The target is a nuclear transport factor 2 family protein from a Chloroflexota bacterium.

Target sequence, possibly a single domain: MPIDEQELIDLQNDWMDAWQRQDRARLEVILAPEFTLTSARTDQLVDRAEWLRLLDAVKAESFAYSEFRIDVFGDAAVVRSRLTQVATVGDQRWDATFALTDVWIRRHGRWQVVARHSSNPPSQAFTD

Starting nanobody, numbered sequentially along the chain: EVQLVESGGGLVQAGGSLRLSCVASGINVSNGLLAWYRQPPGNERDWVATIGGFFIIYADSVKGRFTVSRDNAKNTLYLQMNSLEPEDTATYYCWDAFTNIWGQGTLVTVSS

The predicted pose of the binder on its target:
Amino acid sequence: MPIDEQELIDLQNDWMDAWQRQDRARLEVILAPEFTLTSARTDQLVDRAEWLRLLDAVKAESFAYSEFRIDVFGDAAVVRSRLTQVATVGDQRWDATFALTDVWIRRHGRWQVVARHSSNPPSQAFTD
Amino acid sequence: EVQLVESGGGLVQAGGSLRLSCVASGINVSNGLLAWYRQPPGNERDWVATIGGFFIIYADSVKGRFTVSRDNAKNTLYLQMNSLEPEDTATYYCWDAFTNIWGQGTLVTVSS
């Protein structure tokens, strides 16, 4: 596996590990200042500050990535994956599976994520 | 001061539809982590649905019948309830997870 691809896989996992630990300092290193997220499940753009605010109310219980596909274009990369995540908000615990596209940019010798798009996996989309 | 005010409850026949509103002040619905709960008469409060910036999740008992949405310009959260059943009879509350503030509730009665 190319070095950049392995580094991006490690960063994908480190992002979720840092969320689970509520490590804001590490998340601010991983998330680019211009980070945004869109979702097929809602109608809004989520910026970096809004994403980081999740630490105040969402307890990330566990996660697992699978089905990585990584395309590197110099200092840009597109990472596609599947993520299963268990979380708690208030008294409700639930899990969700996402099909993800993440865009990473390398600047000053390191990768930061600049965009995430989250959608339903095809098999789960047909059960509702 | 953070306030959530529900409205739109009432009496409806089984099979009918109703839309509930939750108007927020002191927070923005657009970046909130908000939920609908309901309390059937004489019973504990049950979770109905949660909406965040990038996800919407429903209780199994309402999937396919209920839809959560929001209107950011009106700072309002909605619950569209279709194919209503007598078991849906309850006081419905909205809740903001970030502030732990609850609305006062709106009563929905579904007759058979």

All structures and binding outcomes here are computer predictions, not measurements.

What do S30Y and F54W do to the starting nanobody? In CDR1, the backbone of Ser30 hydrogen-bonds to target Gln44. In CDR2, Phe54 touches target Leu37 and Leu54, and its backbone bonds to Ser39.

Result: Computed binding goes up sharply, and this mutant becomes the baseline. Tyr30 rests on target Gln44 and hydrogen-bonds to the Leu45 backbone. Trp54 keeps the old contacts and adds target Trp19, Trp51 and Phe98, probably filling a hydrophobic pocket more completely. Either substitution could drive the gain.

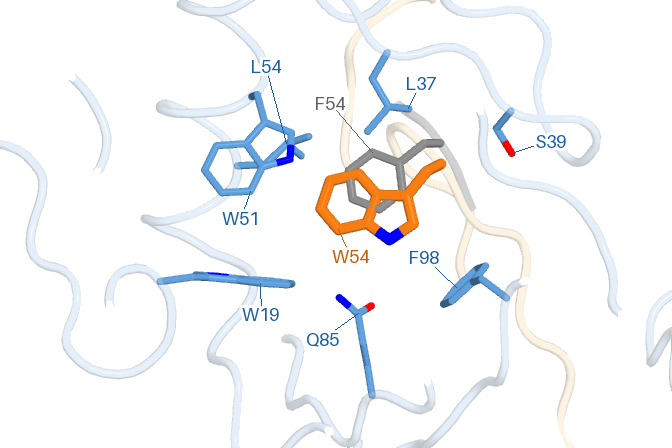
F54W near target Trp19, Leu37, Trp51, Leu54 and Phe98, with the old side chain gray, the new one orange and target residues blue. In every panel, a dashed line is a polar contact in that particular model; the description keeps to bonds found in a majority of the models.

What if Y30F removes one hydroxyl and F98Y adds another? Tyr30 bonds to the target's Leu45 backbone, while the nanobody's Phe98, in CDR3, lies on target helix residues Arg53, Leu54 and Ala57.

Result: The mutant is far inferior by the score, so the baseline stays. Phe30 still touches target Gln44 but cannot make the hydrogen bond, and Tyr98 loses target Leu54. Both losses may matter.

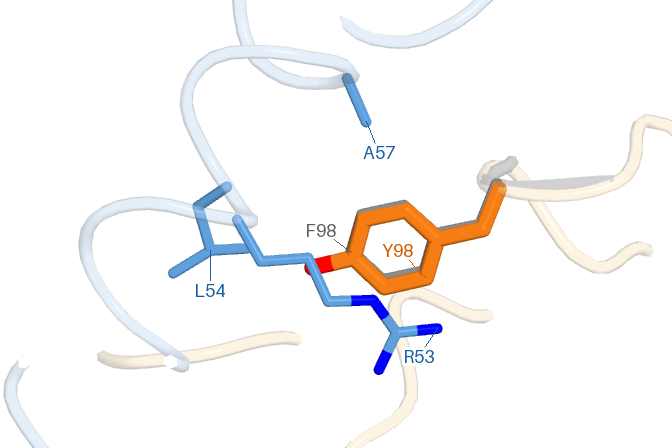
F98Y beside target Arg53, Leu54 and Ala57.

How do N31G and I51F fare? In CDR1, Asn31 hydrogen-bonds to target Glu50 and, through its backbone, to Arg53. In CDR2, Ile51 touches target Thr42.

Result: Computed binding goes down, and neither is kept. Gly31 offers only a backbone bond to target Gln44, and Phe51 finds no lasting contact. Losing the polar link to the target helix is a plausible cause.

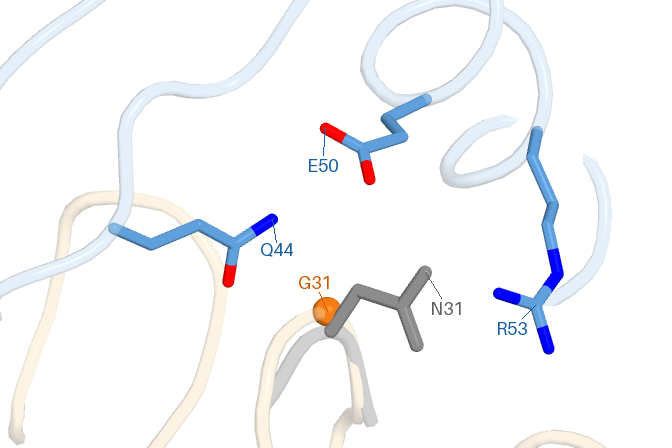
N31G with target Gln44, Glu50 and Arg53.

And Y30F paired with I51S? Tyr30 and Ile51 meet the same target loop, the first at Gln44 and Leu45, the second at Thr42.

Result: A large drop in computed binding leaves the baseline unchanged. The bond to target Leu45 goes again, Ser51 has no steady partner, and framework Arg70 loses its salt bridge to target Asp43. Both Y30F mutants suggest that the hydroxyl helps, though neither tests it alone.

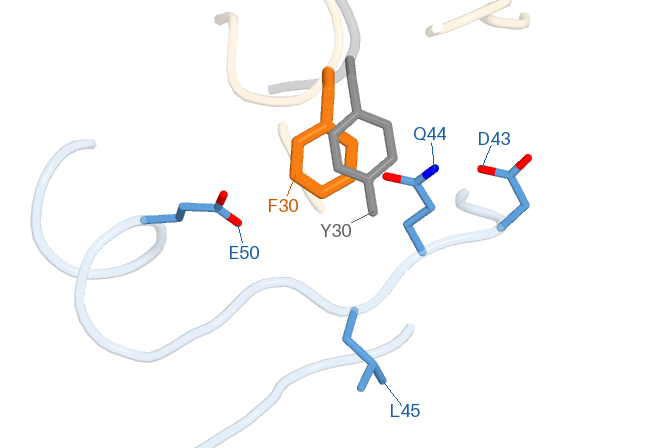
Y30F next to target Asp43, Gln44, Leu45 and Glu50.

What happens with G53S and I56A in CDR2? The backbone of Gly53 bonds to target Thr42, and Ile56 leans on target Arg41.

Result: Computed binding falls steeply, and the mutant is set aside. No reliable binding arrangement emerges, so contacts cannot explain the fall.

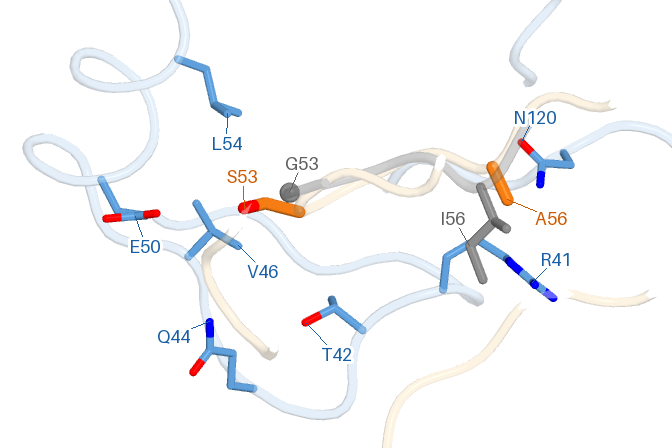
G53S and I56A near target Arg41, Thr42, Gln44, Val46 and Leu54.

What about replacing adjacent CDR2 glycines, with G52L and G53L? Gly52 only grazes target Thr42, to which the Gly53 backbone bonds.

Result: Computed binding is about level, and the baseline stands. The nanobody shifts, placing Leu52 on target Leu54 and Val89, and Leu53 on target Val46 and Leu54. Meanwhile its Leu33 leaves target Ala57 and Val89, and its Tyr37 loses a bond to Asp91. The gains and losses may cancel.

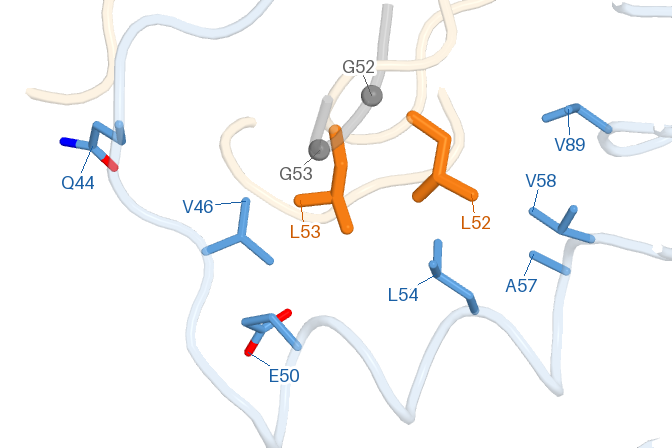
G52L and G53L among target Val46, Glu50, Leu54 and Val89.

How does CDR2 respond to G53F and I57F? Gly53 has just its backbone bond to target Thr42, and Ile57 touches Trp94 on a target strand.

Result: This mutant is superior by the score and becomes the baseline. Phe53 covers target Val46, Glu50 and Leu54, with a backbone bond to Ser39, while Phe57 spans target Trp94 and Ala96. The rings probably bury more nonpolar surface, though their shares cannot be separated.

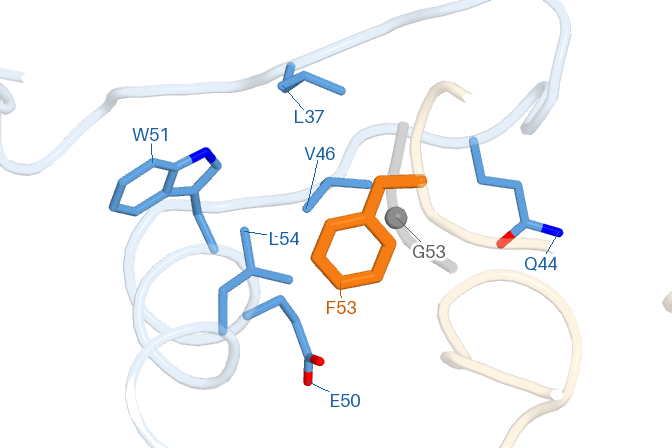
G53F with target Leu37, Val46, Glu50, Trp51 and Leu54.

What follows from W54M and F57I? Trp54 now sits against target Trp19, Leu37, Leu54, Phe98 and Ser118, and Phe57 against target Trp94 and Ala96.

Result: Computed binding declines, so both rings stay. Met54 misses target Trp19 and Leu54, and Ile57 misses Ala96. These smaller side chains are still hydrophobic, which suggests that size and shape count too.

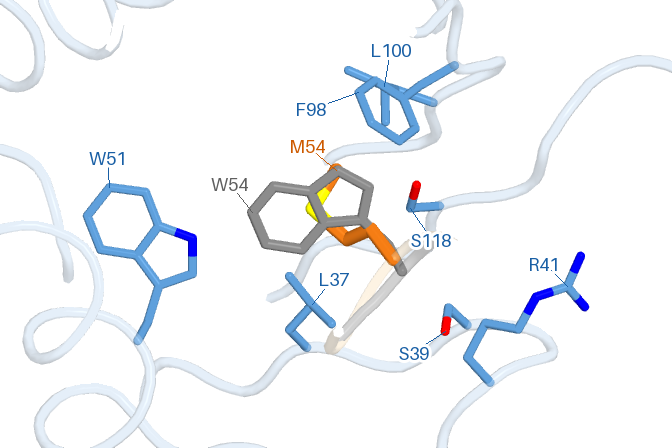
W54M near target Leu37, Trp51, Phe98 and Ser118.

What is the effect of N31Q with F53S? Asn31 hydrogen-bonds to target Glu50, and Phe53 lies across target Val46, Glu50 and Leu54.

Result: By the score the pair is much inferior, and it is dropped. The longer Gln31 loses Glu50 and makes a backbone bond to target Arg53. Ser53 bonds through its backbone to target Thr42, but is probably too small and polar to replace the ring.

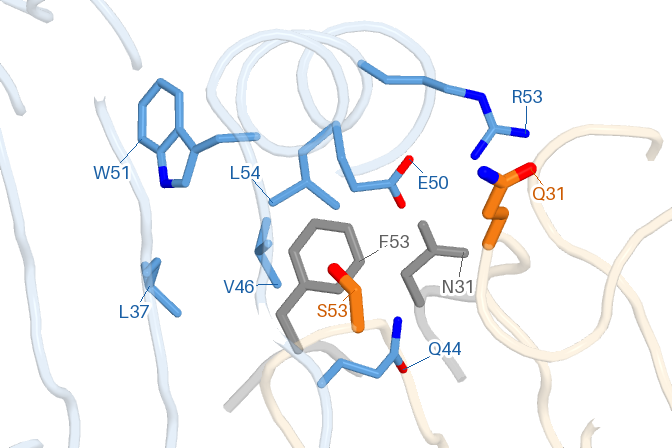
F53S and N31Q facing target Val46, Glu50, Arg53 and Leu54.

And F53S together with F98D? The nanobody's Phe53 and Phe98 both touch target Leu54, with Phe98 also on Arg53 and Ala57.

Result: Computed binding goes far down, and the baseline holds. The model cannot place this mutant with confidence. Stripping both rings from a partly hydrophobic patch is a possible reason, but there are no dependable contacts to check.

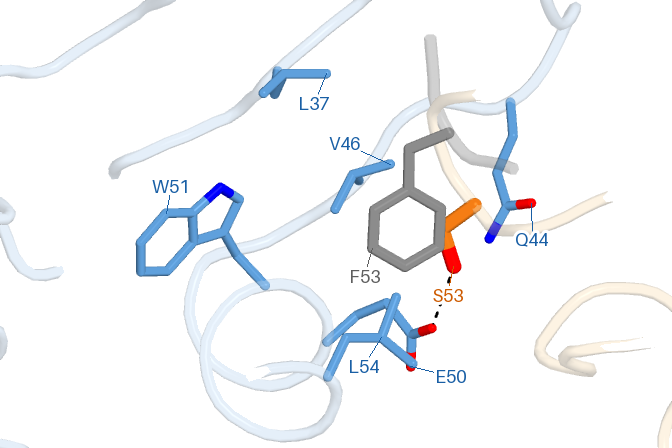
F53S beside target Leu37, Val46, Glu50 and Leu54.

What do F55E and F57V bring to CDR2? Phe55 touches target Trp94 and Phe98, and Phe57 touches target Trp94 and Ala96.

Result: They bring a large loss of computed binding and are discarded. Again the placement is too uncertain to interpret, although a charge would be expected to suit this nonpolar strand surface poorly.

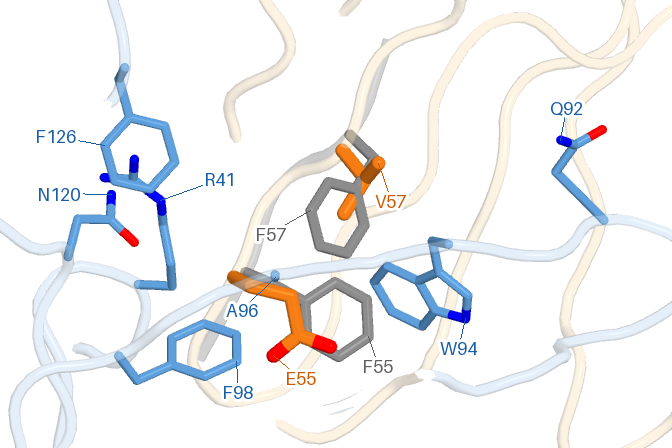
F55E and F57V near target Trp94, Ala96 and Phe98.

How does F55E behave alongside Y30N? In this baseline Tyr30 rests on target Gln44, and Phe55 on target Trp94 and Phe98.

Result: The baseline remains far superior by the score. Asn30 keeps target Gln44 and bonds to the Asp43 backbone, while Glu55 keeps target Phe98 but loses Trp94. The new bond may not repay the cost of a carboxylate beside aromatic residues.

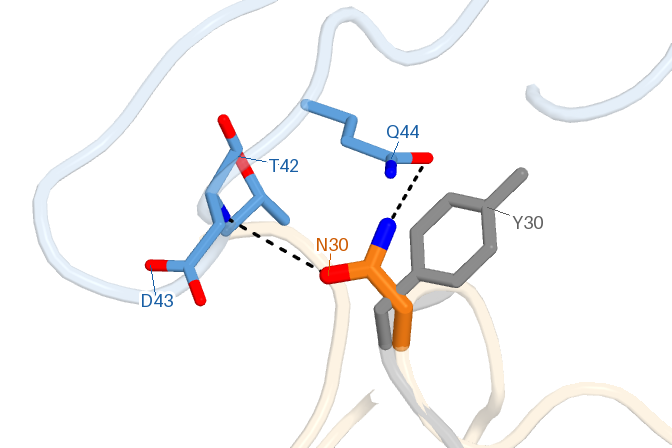
Y30N with target Thr42, Asp43 and Gln44.

What comes of F55L and F98L? The nanobody's Phe55 meets target Trp94 and Phe98, and its own Phe98 meets target Arg53, Leu54 and Ala57.

Result: Computed binding drops markedly, and the pair is not kept. Leu55 preserves its partners, but Leu98 reaches only target Arg53, and Trp54 loses target Trp19 and Leu37. The contacts point more toward position 98 than 55.

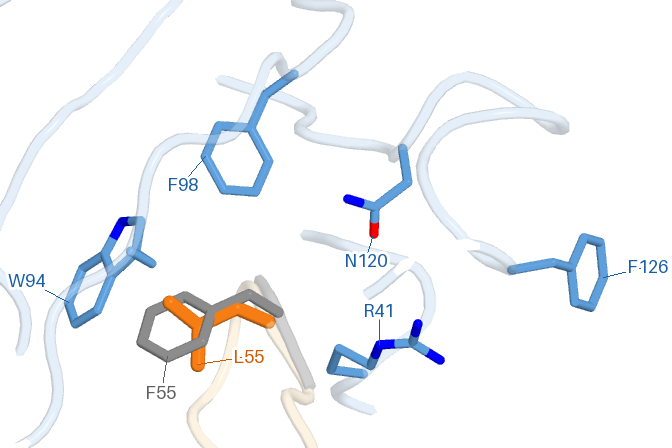
F55L near target Arg41, Trp94 and Phe98.

What about L33M and F57Y? Leu33, in CDR1, touches target Val89, and Phe57 lies on target Trp94 and Ala96.

Result: The mutant is far inferior by the score, leaving the baseline in place. Both positions keep their partners, and Met33 adds target Val58. Hydrogen bonds elsewhere are both lost and gained, so the contacts give no clear explanation.

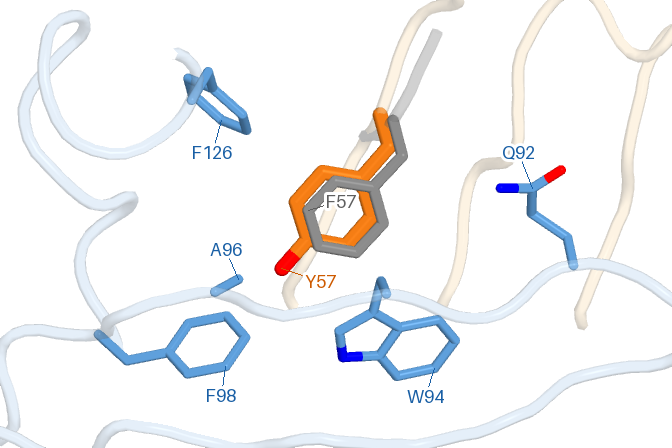
F57Y with target Gln92, Trp94, Ala96 and Phe98.

How does F55L fare with I56L? Phe55 contacts target Trp94 and Phe98, and Ile56 contacts target Arg41.

Result: Computed binding goes up, making this the baseline. Leu55 keeps only target Trp94, and Leu56 stays on Arg41. Tyr30 gains target Asp43 and recovers its bond to the Leu45 backbone, and Ile51 regains Thr42, though other contacts lapse. A better fit along that target loop may be the reason. Position 55 evidently can do without a ring, so F98L looks the likelier cause of the earlier F55L mutant's fall.

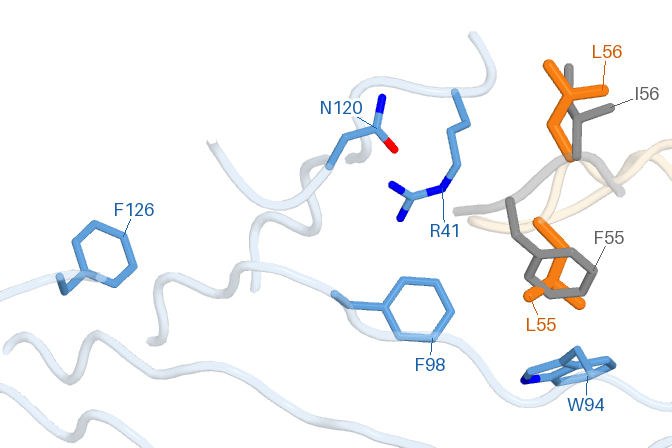
F55L and I56L beside target Arg41, Trp94 and Phe98.

What do N31L and F53I change? Asn31 bonds to target Glu50 and Arg53. Phe53 covers target Val46, Glu50 and Leu54, its backbone now bonding to Thr42 and Gln44.

Result: Computed binding goes down heavily, and neither is adopted. Leu31 touches target Glu50 but has no polar group to bond with it. Ile53 keeps target Val46 and Leu54 but loses Glu50, and its backbone switches to Ser39. Nonpolar contact alone seems insufficient here.

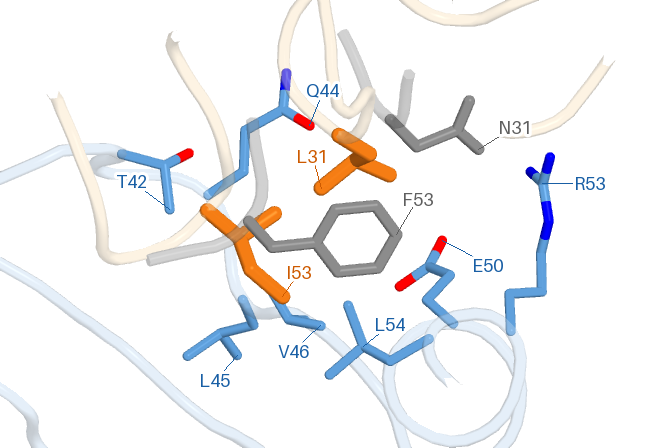
N31L and F53I among target Gln44, Val46, Glu50, Arg53 and Leu54.

What happens with W54H and F98Y? Trp54 nestles among target Trp19, Leu37, Trp51, Leu54 and Phe98, while the nanobody's Phe98 lies on target Arg53, Leu54 and Ala57.

Result: The mutant is greatly inferior by the score, and the baseline is retained. His54 forms hydrogen bonds to target Ser39, Arg41 and Ser118 but loses Trp19, Trp51 and Leu54. Tyr98 bonds to target Glu50 and again loses Leu54, while Asn31 loses its Glu50 bond. The new polar contacts apparently cannot replace the hydrophobic ones.

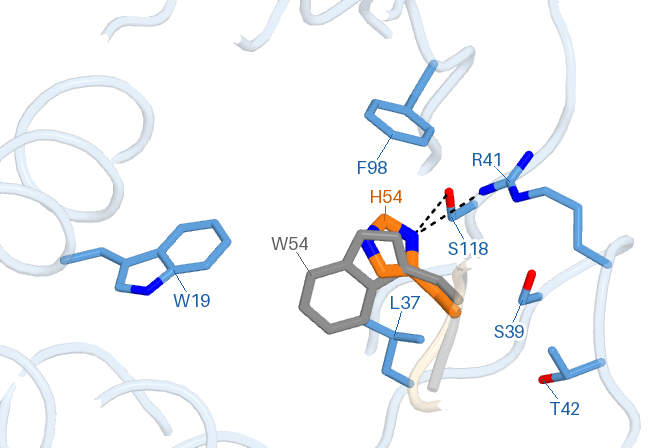
W54H with target Trp19, Leu37, Ser39, Arg41, Phe98 and Ser118.

The best design overall carries S30Y, G53F, F54W, F55L, I56L and I57F. Its modelled interface is confident, and its computed binding is far above that of the starting nanobody.

Final sequence: EVQLVESGGGLVQAGGSLRLSCVASGINVYNGLLAWYRQPPGNERDWVATIGFWLLFYADSVKGRFTVSRDNAKNTLYLQMNSLEPEDTATYYCWDAFTNIWGQGTLVTVSS

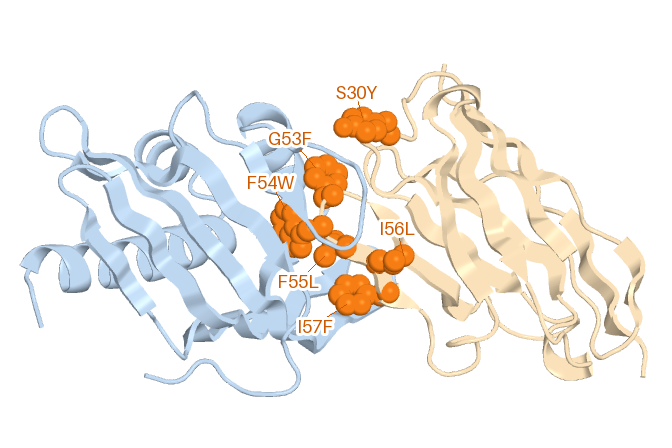
The whole final complex, with the target pale blue, the nanobody pale orange and the side chains that differ from the start as orange spheres.

What does this target want from a binder? Since substitutions came in pairs, single-position preferences are inferences. The predictions favor a hydrophobic CDR2: tryptophan at 54 for the pocket around target Trp19, Leu37 and Trp51, and phenylalanine at 53 over target Val46, Glu50 and Leu54. Leucine at 55 and phenylalanine at 57 suit target Trp94, with leucine at 56 against Arg41. In CDR3, phenylalanine at 98 fits the target helix.

In CDR1 the predictions favor side chains that can hydrogen-bond: tyrosine at 30 for the target's Leu45 backbone and asparagine at 31 for Glu50. They disfavor acidic residues at 55 or 98, serine at 53, smaller side chains at 54, tyrosine at 98, and trades of hydrophobic packing for extra hydrogen bonds.